Mutating a nanobody against a CDGSH iron-sulfur domain protein

How does a nanobody grip a surface where greasy side chains, exposed backbone and charges of both signs lie side by side? Covering nonpolar atoms is generally favorable, but each polar group that loses its water needs a new partner. That is the problem posed by this site, built mostly of strands, on a CDGSH iron-sulfur domain-containing protein from Actinomycetes.

Target sequence: MTSTITRFEPTLAPCGQLKSGERSVSEDEQGLFAEEVTYACGCRSSKEEFHDGSVHRLVVNHRGKVLVDEELRGE

Starting nanobody: QVQLVESGGGLVQAGGSLRLSCAASGSTSNILMTGWYRQAPGKQRELVAAIFSGGDTYYADSVKGRFTISRGNAKNTVYLQMNSLSVEDTAVYYCAAVKLEYDSSGYSFVLEDYWGQGTQVTVSS

Modelled complex:
């Protein structure tokens, strides 16, 4: 498993607050990528690849409300 | 890219009202949140009110009940109605938006923020 972590200066979080955060990109042993962004307020966004070529995108605010839940097919 | 253009700022007496407008142009799809922020001299910029793509709203405690954020019929303009203004509301007000941007491959996305240039609101006693 390989991962890269990048910290960033305050920017707009999904909740509208100005927050710093951390972006993580990892690759599992099967070569599938996952990206996770976490904000200091607790908001997060993620992207996850699956073996069928589809990609799932998720954006959640710090209270657990799902703002984006999309699946893009590898068609 | 999104361009945000603010209008409606100015000088008003305490107890008065102002309506700020934020017009968005360019590629305005996938905006998750549009908000109004303010920064008084010597203070950090703070979120005042926000409207989310699903229609939910947020207000800072200091403005709840006095300010109303809303979206125009065409959904490219966001308004801030500010009532019962006091000297403590004096600040530069900024419109900002968070947009979900996809790269050309569709492999990754980022949240990008866009800001207006700000409009001065001055409340005199």
């Amino acid at each position: 498993m390989t991962s890269t972590i990048t910290r960033f200066e305050p920017t707009l979080a999904p909740c509208g607050q100005l927050k710093s955060g951390e972006r993580s990109v990892s690759e599992d042993e099967q070569g599938l990528f996952a990206e996770e962004v976490t904000y200091a307020c607790g908001c997060r966004s993620s992207k996850e690849e699956f073996h069928d070529g589809s990609v799932h995108r998720l954006v959640v605010n710090h209270r657990g409300k799902v703002l984006v839940d999309e699946e893009l097919r590898g068609e | 890219q999104v361009q945000l253009v603010e209008s409606g700022g100015g000088l008003v007496q305490a107890g008065g009202s102002l309506r700020l407008s934020c017009a968005a142009s360019g590629s305005t799809s996938n905006i998750l949140m549009t908000g109004w922020y303010r920064q008084a001299p010597g203070k950090q910029r703070e979120l005042v009110a926000a409207i989310f793509s699903g229609g939910d709203t947020y207000y800072a405690d200091s403005v709840k009940g006095r300010f109303t954020i809303s979206r125009g019929n065409a959904k490219n303009t966001v308004y801030l109605q500010m009532n019962s203004l006091s000297v403590e509301d004096t600040a530069v007000y900024y419109c900002a938006a968070v947009k979900l941007e996809y790269d050309s491959s569709g492999y990754s996305f980022v949240l990008e923020d866009y800001w207006g240039q700000g409009t001065q609101v001055t409340v005199s006693s």

All structures and outcomes here are predictions from a structural model, plausible but untested by experiment. Each mutant is compared with the parent sequence, meaning the best design so far. Mutations are always in the binder, and residues are numbered sequentially along each chain, with no antibody numbering scheme.

1. What happens when Ala97 goes to Asp and Gly106 to Ala, at CDR3 positions that only graze the target's Leu12 and Leu72, respectively? The mutant scores below the parent sequence and is dropped. It has no reliable modelled pose. A charge near a leucine may be costly, but the two mutations cannot be judged separately.

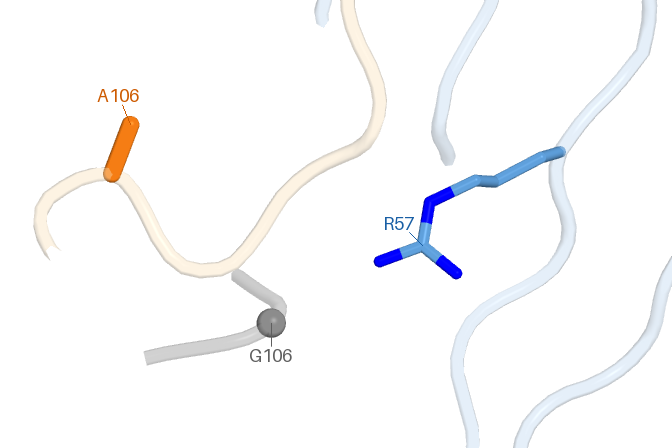
Gly106 to Ala, overlaid on the parent's pose near target Arg57, with the old side chain gray, the new one orange and target residues blue. Only one of the repeated predictions is pictured each time, with dashes for its possible hydrogen bonds; the text counts only contacts that most of the models share.

2. In CDR2, Asp56 forms a salt bridge with target Lys65, while Leu111 in CDR3 rests against target Pro14 and Tyr39. What comes of Asp56 to Glu with Leu111 to Val? This is a poorer predicted binder. It cannot be placed on the target with confidence, so no contacts explain the loss.

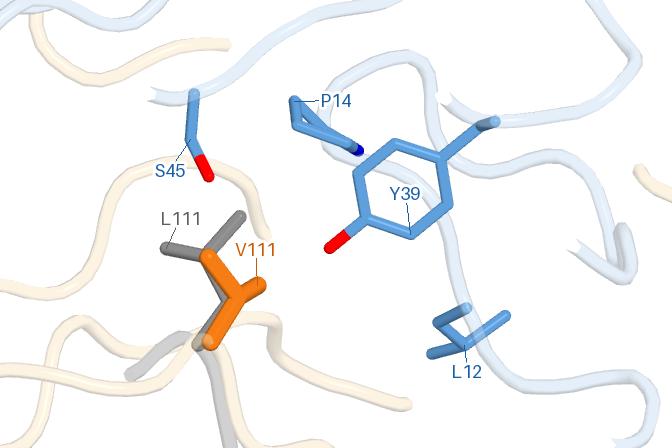
Leu111 to Val, with target Leu12, Pro14, Tyr39 and Ser45.

3. What about Asp56 to Glu alone, lengthening the partner of target Lys65? It scores about level with the parent sequence, which stays. Glu56 preserves the salt bridge and also lies against the lysine. Either acid seems to serve, which casts suspicion on Val111 in the previous mutant.

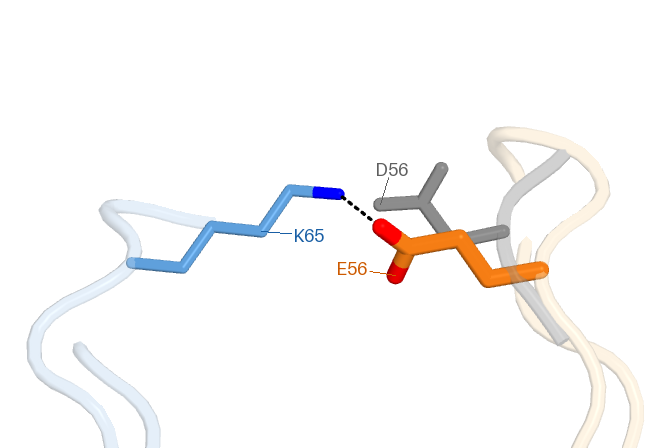
Asp56 to Glu, with target Lys65.

4. Val98 in CDR3 sits against target Leu12. How does Val98 to Trp fare? It makes little difference and is not kept. The indole reaches target Leu12, Ala13, Pro14 and Val59, while the binder's Leu111 shifts from target Pro14 to Val59. The extra contact may be offset by the cost of rearranging neighbors.

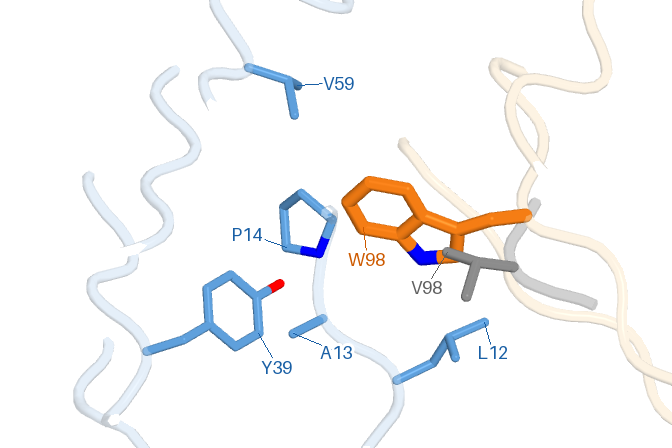
Val98 to Trp, with target Leu12, Ala13, Pro14, Tyr39 and Val59.

5. Met33 in CDR1 touches target Gly16, and Tyr107 in CDR3 hydrogen-bonds through its backbone to target Lys47. What follows from Met33 to Phe with Tyr107 to Arg? The mutant scores far above the parent sequence and replaces it. Phe33 covers target Pro14 and Gly16, and Arg107 bonds to the backbone of target Gly53. Hydrogen bonds also appear from the binder's Phe109 backbone to target Arg57 and from its Asp113 to the target's Leu12 backbone, though Leu111 leaves target Pro14. A flat ring plausibly suits a proline and glycine surface, but either mutation could account for the gain.

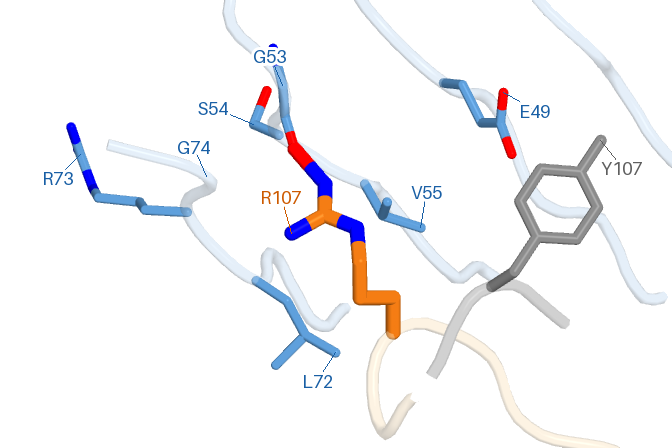
Tyr107 to Arg, with target residues including Glu49, Gly53, Val55 and Leu72.

6. Phe109 in CDR3 leans on target Arg57 and bonds to it through the backbone. What does Phe109 to Asp do? It gives a better predicted binder and is carried forward. Asp109 retains those contacts, adding a salt bridge to Arg57 and a backbone hydrogen bond to target Lys47. An acid probably suits this basic patch, even with target Glu70 nearby.

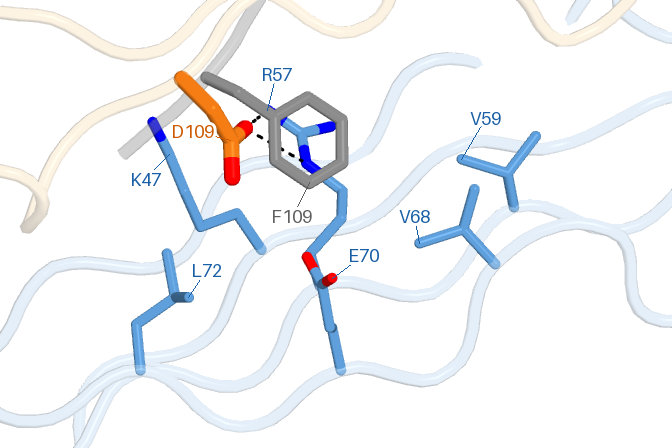
Phe109 to Asp, with target Lys47, Arg57, Val59, Val68, Glu70 and Leu72.

7. Gly54 in CDR2 has no lasting contact with the target. Does Gly54 to Asp matter? The mutant scores much like the parent sequence, so glycine stays. Asp54 pairs with target Lys65, and the binder's Leu32 and Phe52 reach target Leu67. Since that lysine already has the binder's Asp56, a second acid may add little.

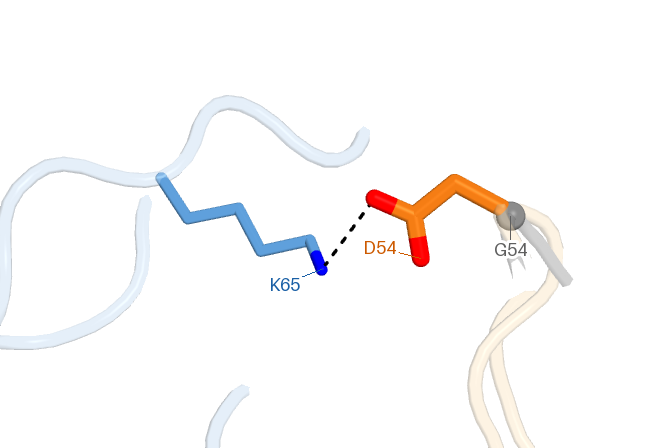
Gly54 to Asp, with target Lys65.

8. How does Val98 to Leu turn out, at the position resting on target Leu12? It scores above the parent sequence and is adopted. Leu98 touches the same leucine, and the binder's Phe33 now reaches it too. A modestly larger aliphatic side chain seems to tighten this nonpolar cluster.

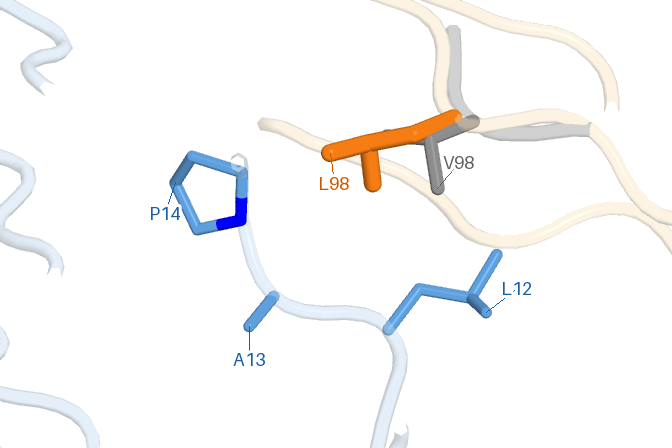
Val98 to Leu, with target Leu12, Ala13 and Pro14.

9. Phe33 now covers target Leu12, Pro14 and Gly16, and Asp56 pairs with target Lys65. What if Phe33 goes to Gln and Asp56 to Asn? The result is a far poorer predicted binder. Gln33 trades the ring's packing for a hydrogen bond to the backbone of target Ala13, and Asn56 only brushes the lysine. Lost nonpolar cover and the lost salt bridge could both contribute.

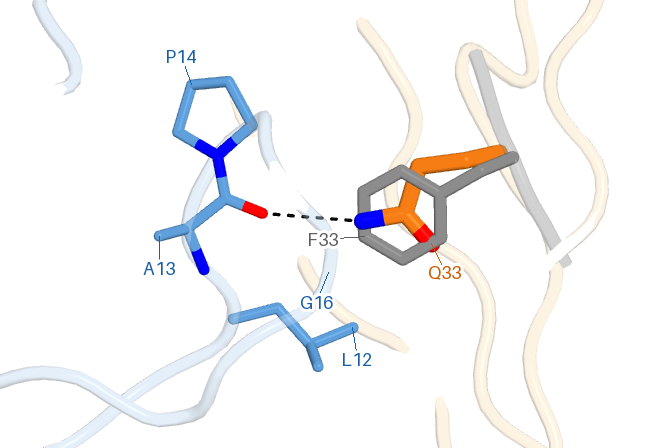
Phe33 to Gln, with target Leu12, Ala13, Pro14 and Gly16.

10. In CDR3, Ser108 skims target Lys47 and Leu72, while Asp113 lies against target Leu12 and hydrogen-bonds to its backbone and to target Thr11. What is the effect of Ser108 to Glu with Asp113 to Phe? This mutant scores far below the parent sequence, and its position on the target is uncertain. Phenylalanine cannot make the aspartate's side-chain hydrogen bonds, a plausible cause, although Glu108 may share the blame.

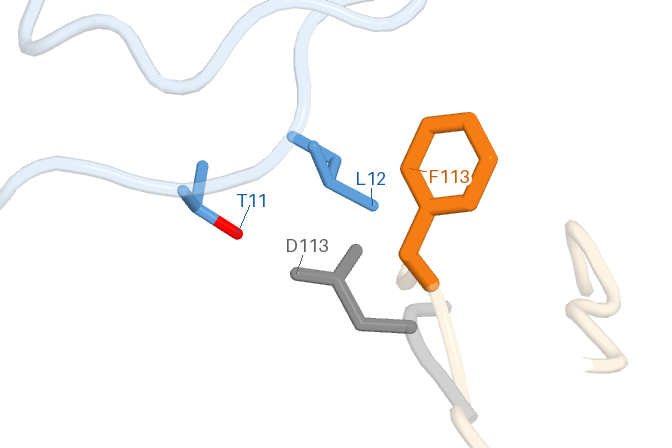
Asp113 to Phe, with target Thr11 and Leu12.

11. With Leu98 lying on target Leu12, what does Leu98 to Trp bring? It yields a far poorer predicted binder, with no dependable pose. Tryptophan was tolerated in mutant 4, but it now replaces a better residue and has different neighbors. One possibility is that it competes with the binder's Phe33 for room over target Leu12 and Pro14.

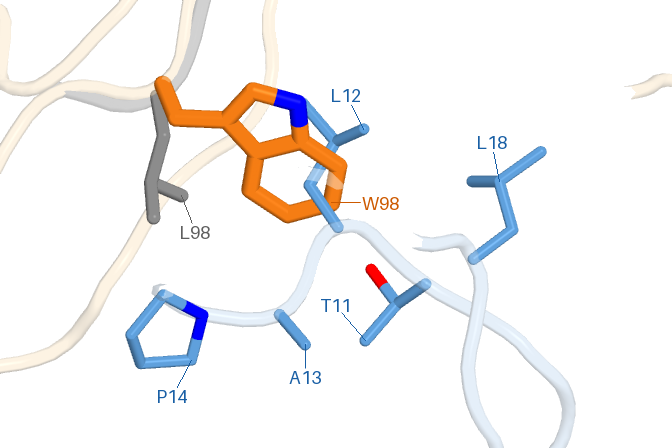
Leu98 to Trp, overlaid on the parent's pose, with target Thr11, Leu12, Ala13, Pro14 and Leu18.

12. Ser108 lightly touches target Lys47 and Leu72, as Leu111 now does target Tyr39, Ser45 and Val59. How do Ser108 to Arg and Leu111 to Val fare together? The pair scores far below the parent sequence. Arg108 finds no stable partner, and Val111 grazes target Ser45 and Arg57. Such small contact changes do not explain so large a fall.

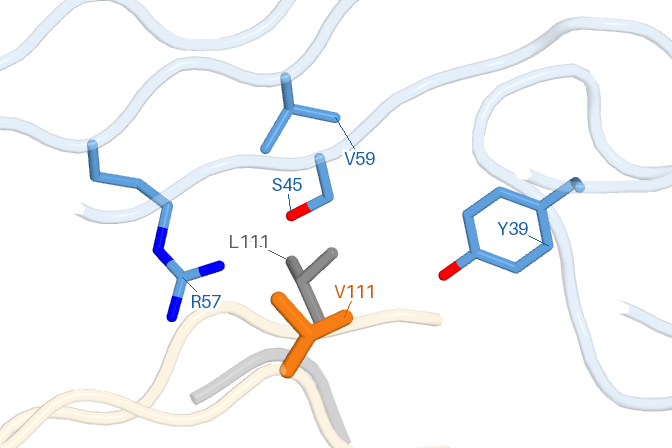
Leu111 to Val, with target Tyr39, Ser45, Arg57 and Val59.

13. Tyr58 in CDR2 hydrogen-bonds to target Gln17. Where does Tyr58 to Glu lead? Predicted binding is about unchanged, and tyrosine remains. Glu58 forms a salt bridge with target Arg63 instead, apparently exchanging one polar contact for another of similar worth.

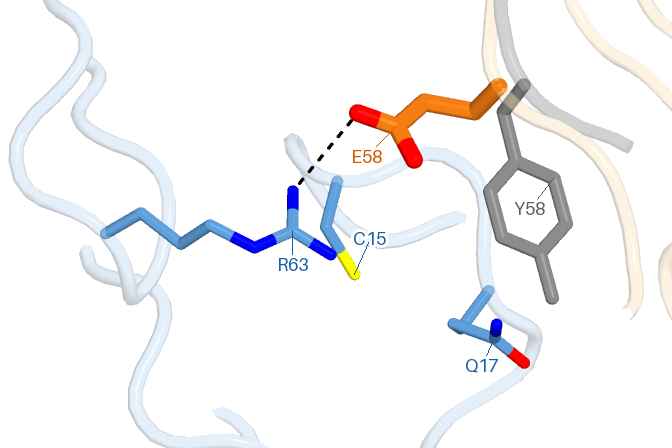
Tyr58 to Glu, with target Cys15, Gln17 and Arg63.

14. Leu100 in CDR3 nestles against target Val68, and Gly106 just reaches target Leu72. What of Leu100 to Phe with Gly106 to Ala? The mutant is a poorer predicted binder. Phe100 lies on target Arg57 instead of the valine, and Ala106 makes no persistent contact. Losing the aliphatic pairing may hurt, as may losing glycine's flexibility. Ala106 was also in mutant 1, but neither mutant tests it alone.

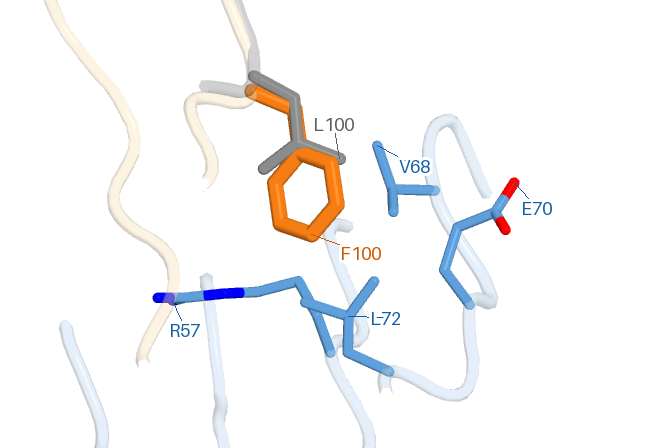
Leu100 to Phe, with target Arg57, Val68, Glu70 and Leu72.

15. Phe52 in CDR2 covers target Cys15, and Ser108 sits at the fringe of target Lys47 and Leu72. What results from Phe52 to Tyr with Ser108 to Asp? The mutant roughly ties with the parent sequence and is set aside. Tyr52 bonds to the backbone of target Pro14 and Cys15 and lies against target Lys65 and Leu67, while Asp108 pairs with Lys47. These gains may be cancelled by the loss of hydrogen bonds from the binder's Tyr58 to target Gln17 and from its Asp109 backbone to target Arg57.

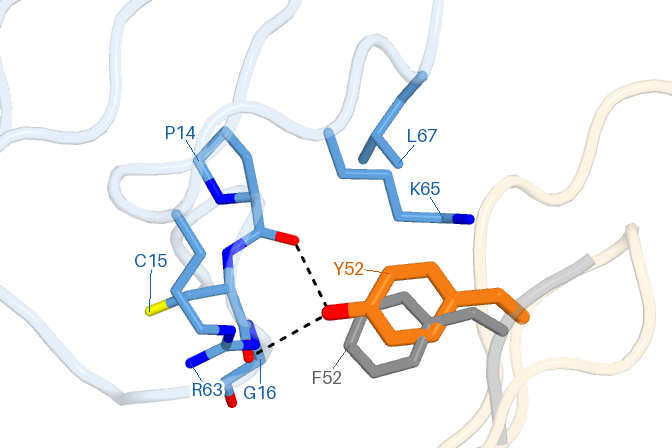
Phe52 to Tyr, with target Pro14, Cys15, Gly16, Arg63, Lys65 and Leu67.

16. What does Leu111 to Val do by itself, where the leucine makes glancing contact with target Tyr39, Ser45 and Val59? It scores far below the parent sequence. Val111 still grazes Tyr39 and Val59, but the binder's Asp109 loses its backbone bonds to target Lys47 and Arg57 and sits near the like charge of target Glu35. The shorter, beta-branched residue probably reshapes CDR3, which could also account for mutants 2 and 12.

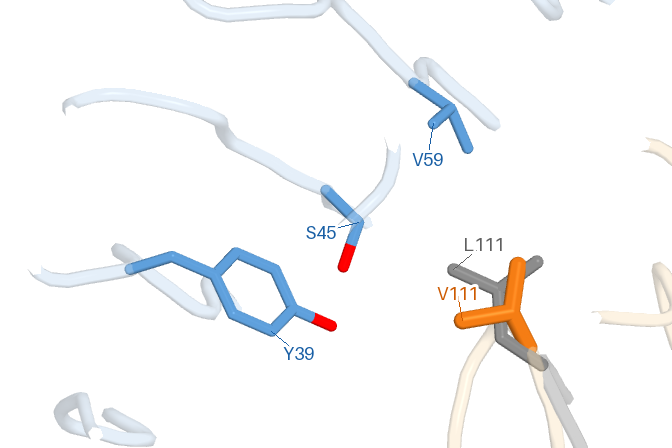
Leu111 to Val, with target Tyr39, Ser45 and Val59.

17. Gly54 still lacks a regular target partner. How does Gly54 to Asp behave with Leu98 in the binder? Again the mutant scores about level and is not kept. The salt bridge to target Lys65 returns, and it again seems largely redundant.

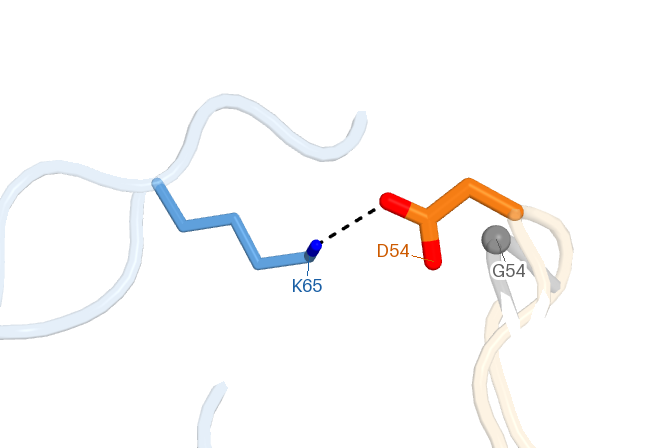
Gly54 to Asp, beside target Lys65.

18. With Phe52 on target Cys15 and Tyr58 bonded to target Gln17, what happens on changing Phe52 to Val and Tyr58 to His? A poorer predicted binder results. Val52 makes no sustained contact, His58 merely brushes Cys15, and the binder's Asp109 loses its backbone bond to target Arg57. The smaller side chains may fall short of their partners, though their separate effects are unknown.

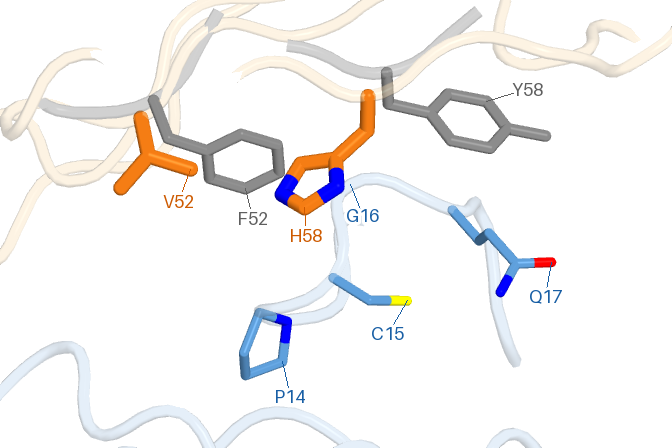
Phe52 to Val and Tyr58 to His, with target Pro14, Cys15, Gly16 and Gln17.

19. Leu32 in CDR1 rests on target Val68. How does Leu32 to Tyr compare? It scores far below the parent sequence. Tyr32 only skims target Leu67, the binder's Leu100 also comes off Val68, and Asp109 loses its backbone bond to target Arg57. The bulky ring likely fits badly and disturbs CDR3 as well.

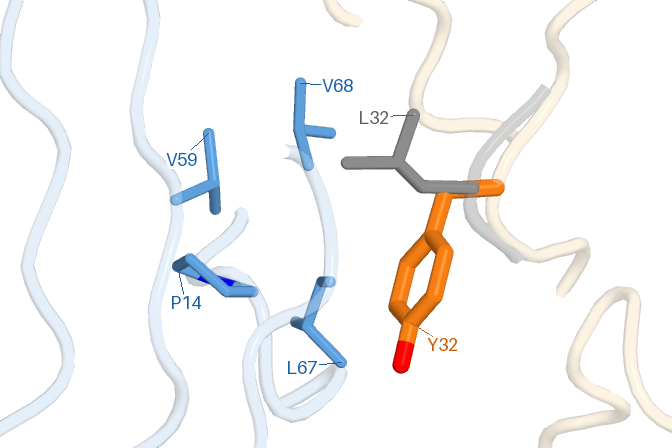
Leu32 to Tyr, with target Pro14, Val59, Leu67 and Val68.

The best design overall is mutant 8, a far better predicted binder than the start, with a confidently modelled interface. It carries Met33 to Phe, Val98 to Leu, Tyr107 to Arg and Phe109 to Asp.

Final sequence: QVQLVESGGGLVQAGGSLRLSCAASGSTSNILFTGWYRQAPGKQRELVAAIFSGGDTYYADSVKGRFTISRGNAKNTVYLQMNSLSVEDTAVYYCAALKLEYDSSGRSDVLEDYWGQGTQVTVSS

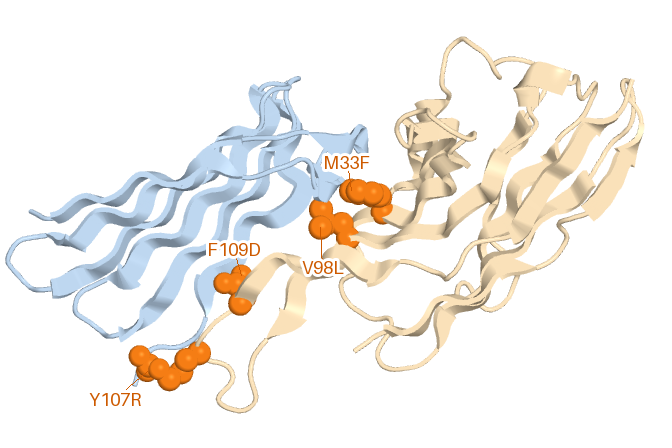
The whole final complex, with the target pale blue, the binder pale orange and side chains that differ from the start as orange spheres.

So what does this target want from a binder? The predictions favor well-fitted nonpolar cover over the target's stretch from Leu12 to Leu18. The binder supplies it with leucine at 98 and aromatic rings at 33 and 52, supported by framework Tyr37, Arg45, Leu47 and Trp115, although the benefit of Phe33 is never separated from that of Arg107. The predictions also favor leucines at binder positions 32 and 100 against target Val68, and at 111, where the side chain seems to hold CDR3 in shape despite little direct contact.

Around this core, the favored polar pattern is an acid at binder position 109 for target Arg57 and either Asp or Glu at 56 for target Lys65. The best design also keeps hydrogen bonds from Asp113 to target Thr11 and the Leu12 backbone, and from Tyr102 to target Glu70. Further salt bridges from binder positions 54, 58 or 108 bring no net predicted gain in the mutants tried.

The predictions argue most clearly against valine at binder position 111, tyrosine at 32 and, in the final background, tryptophan at 98. Paired mutations also suggest caution with a polar residue at 33, a small one at 52, or phenylalanine at 100 or 113.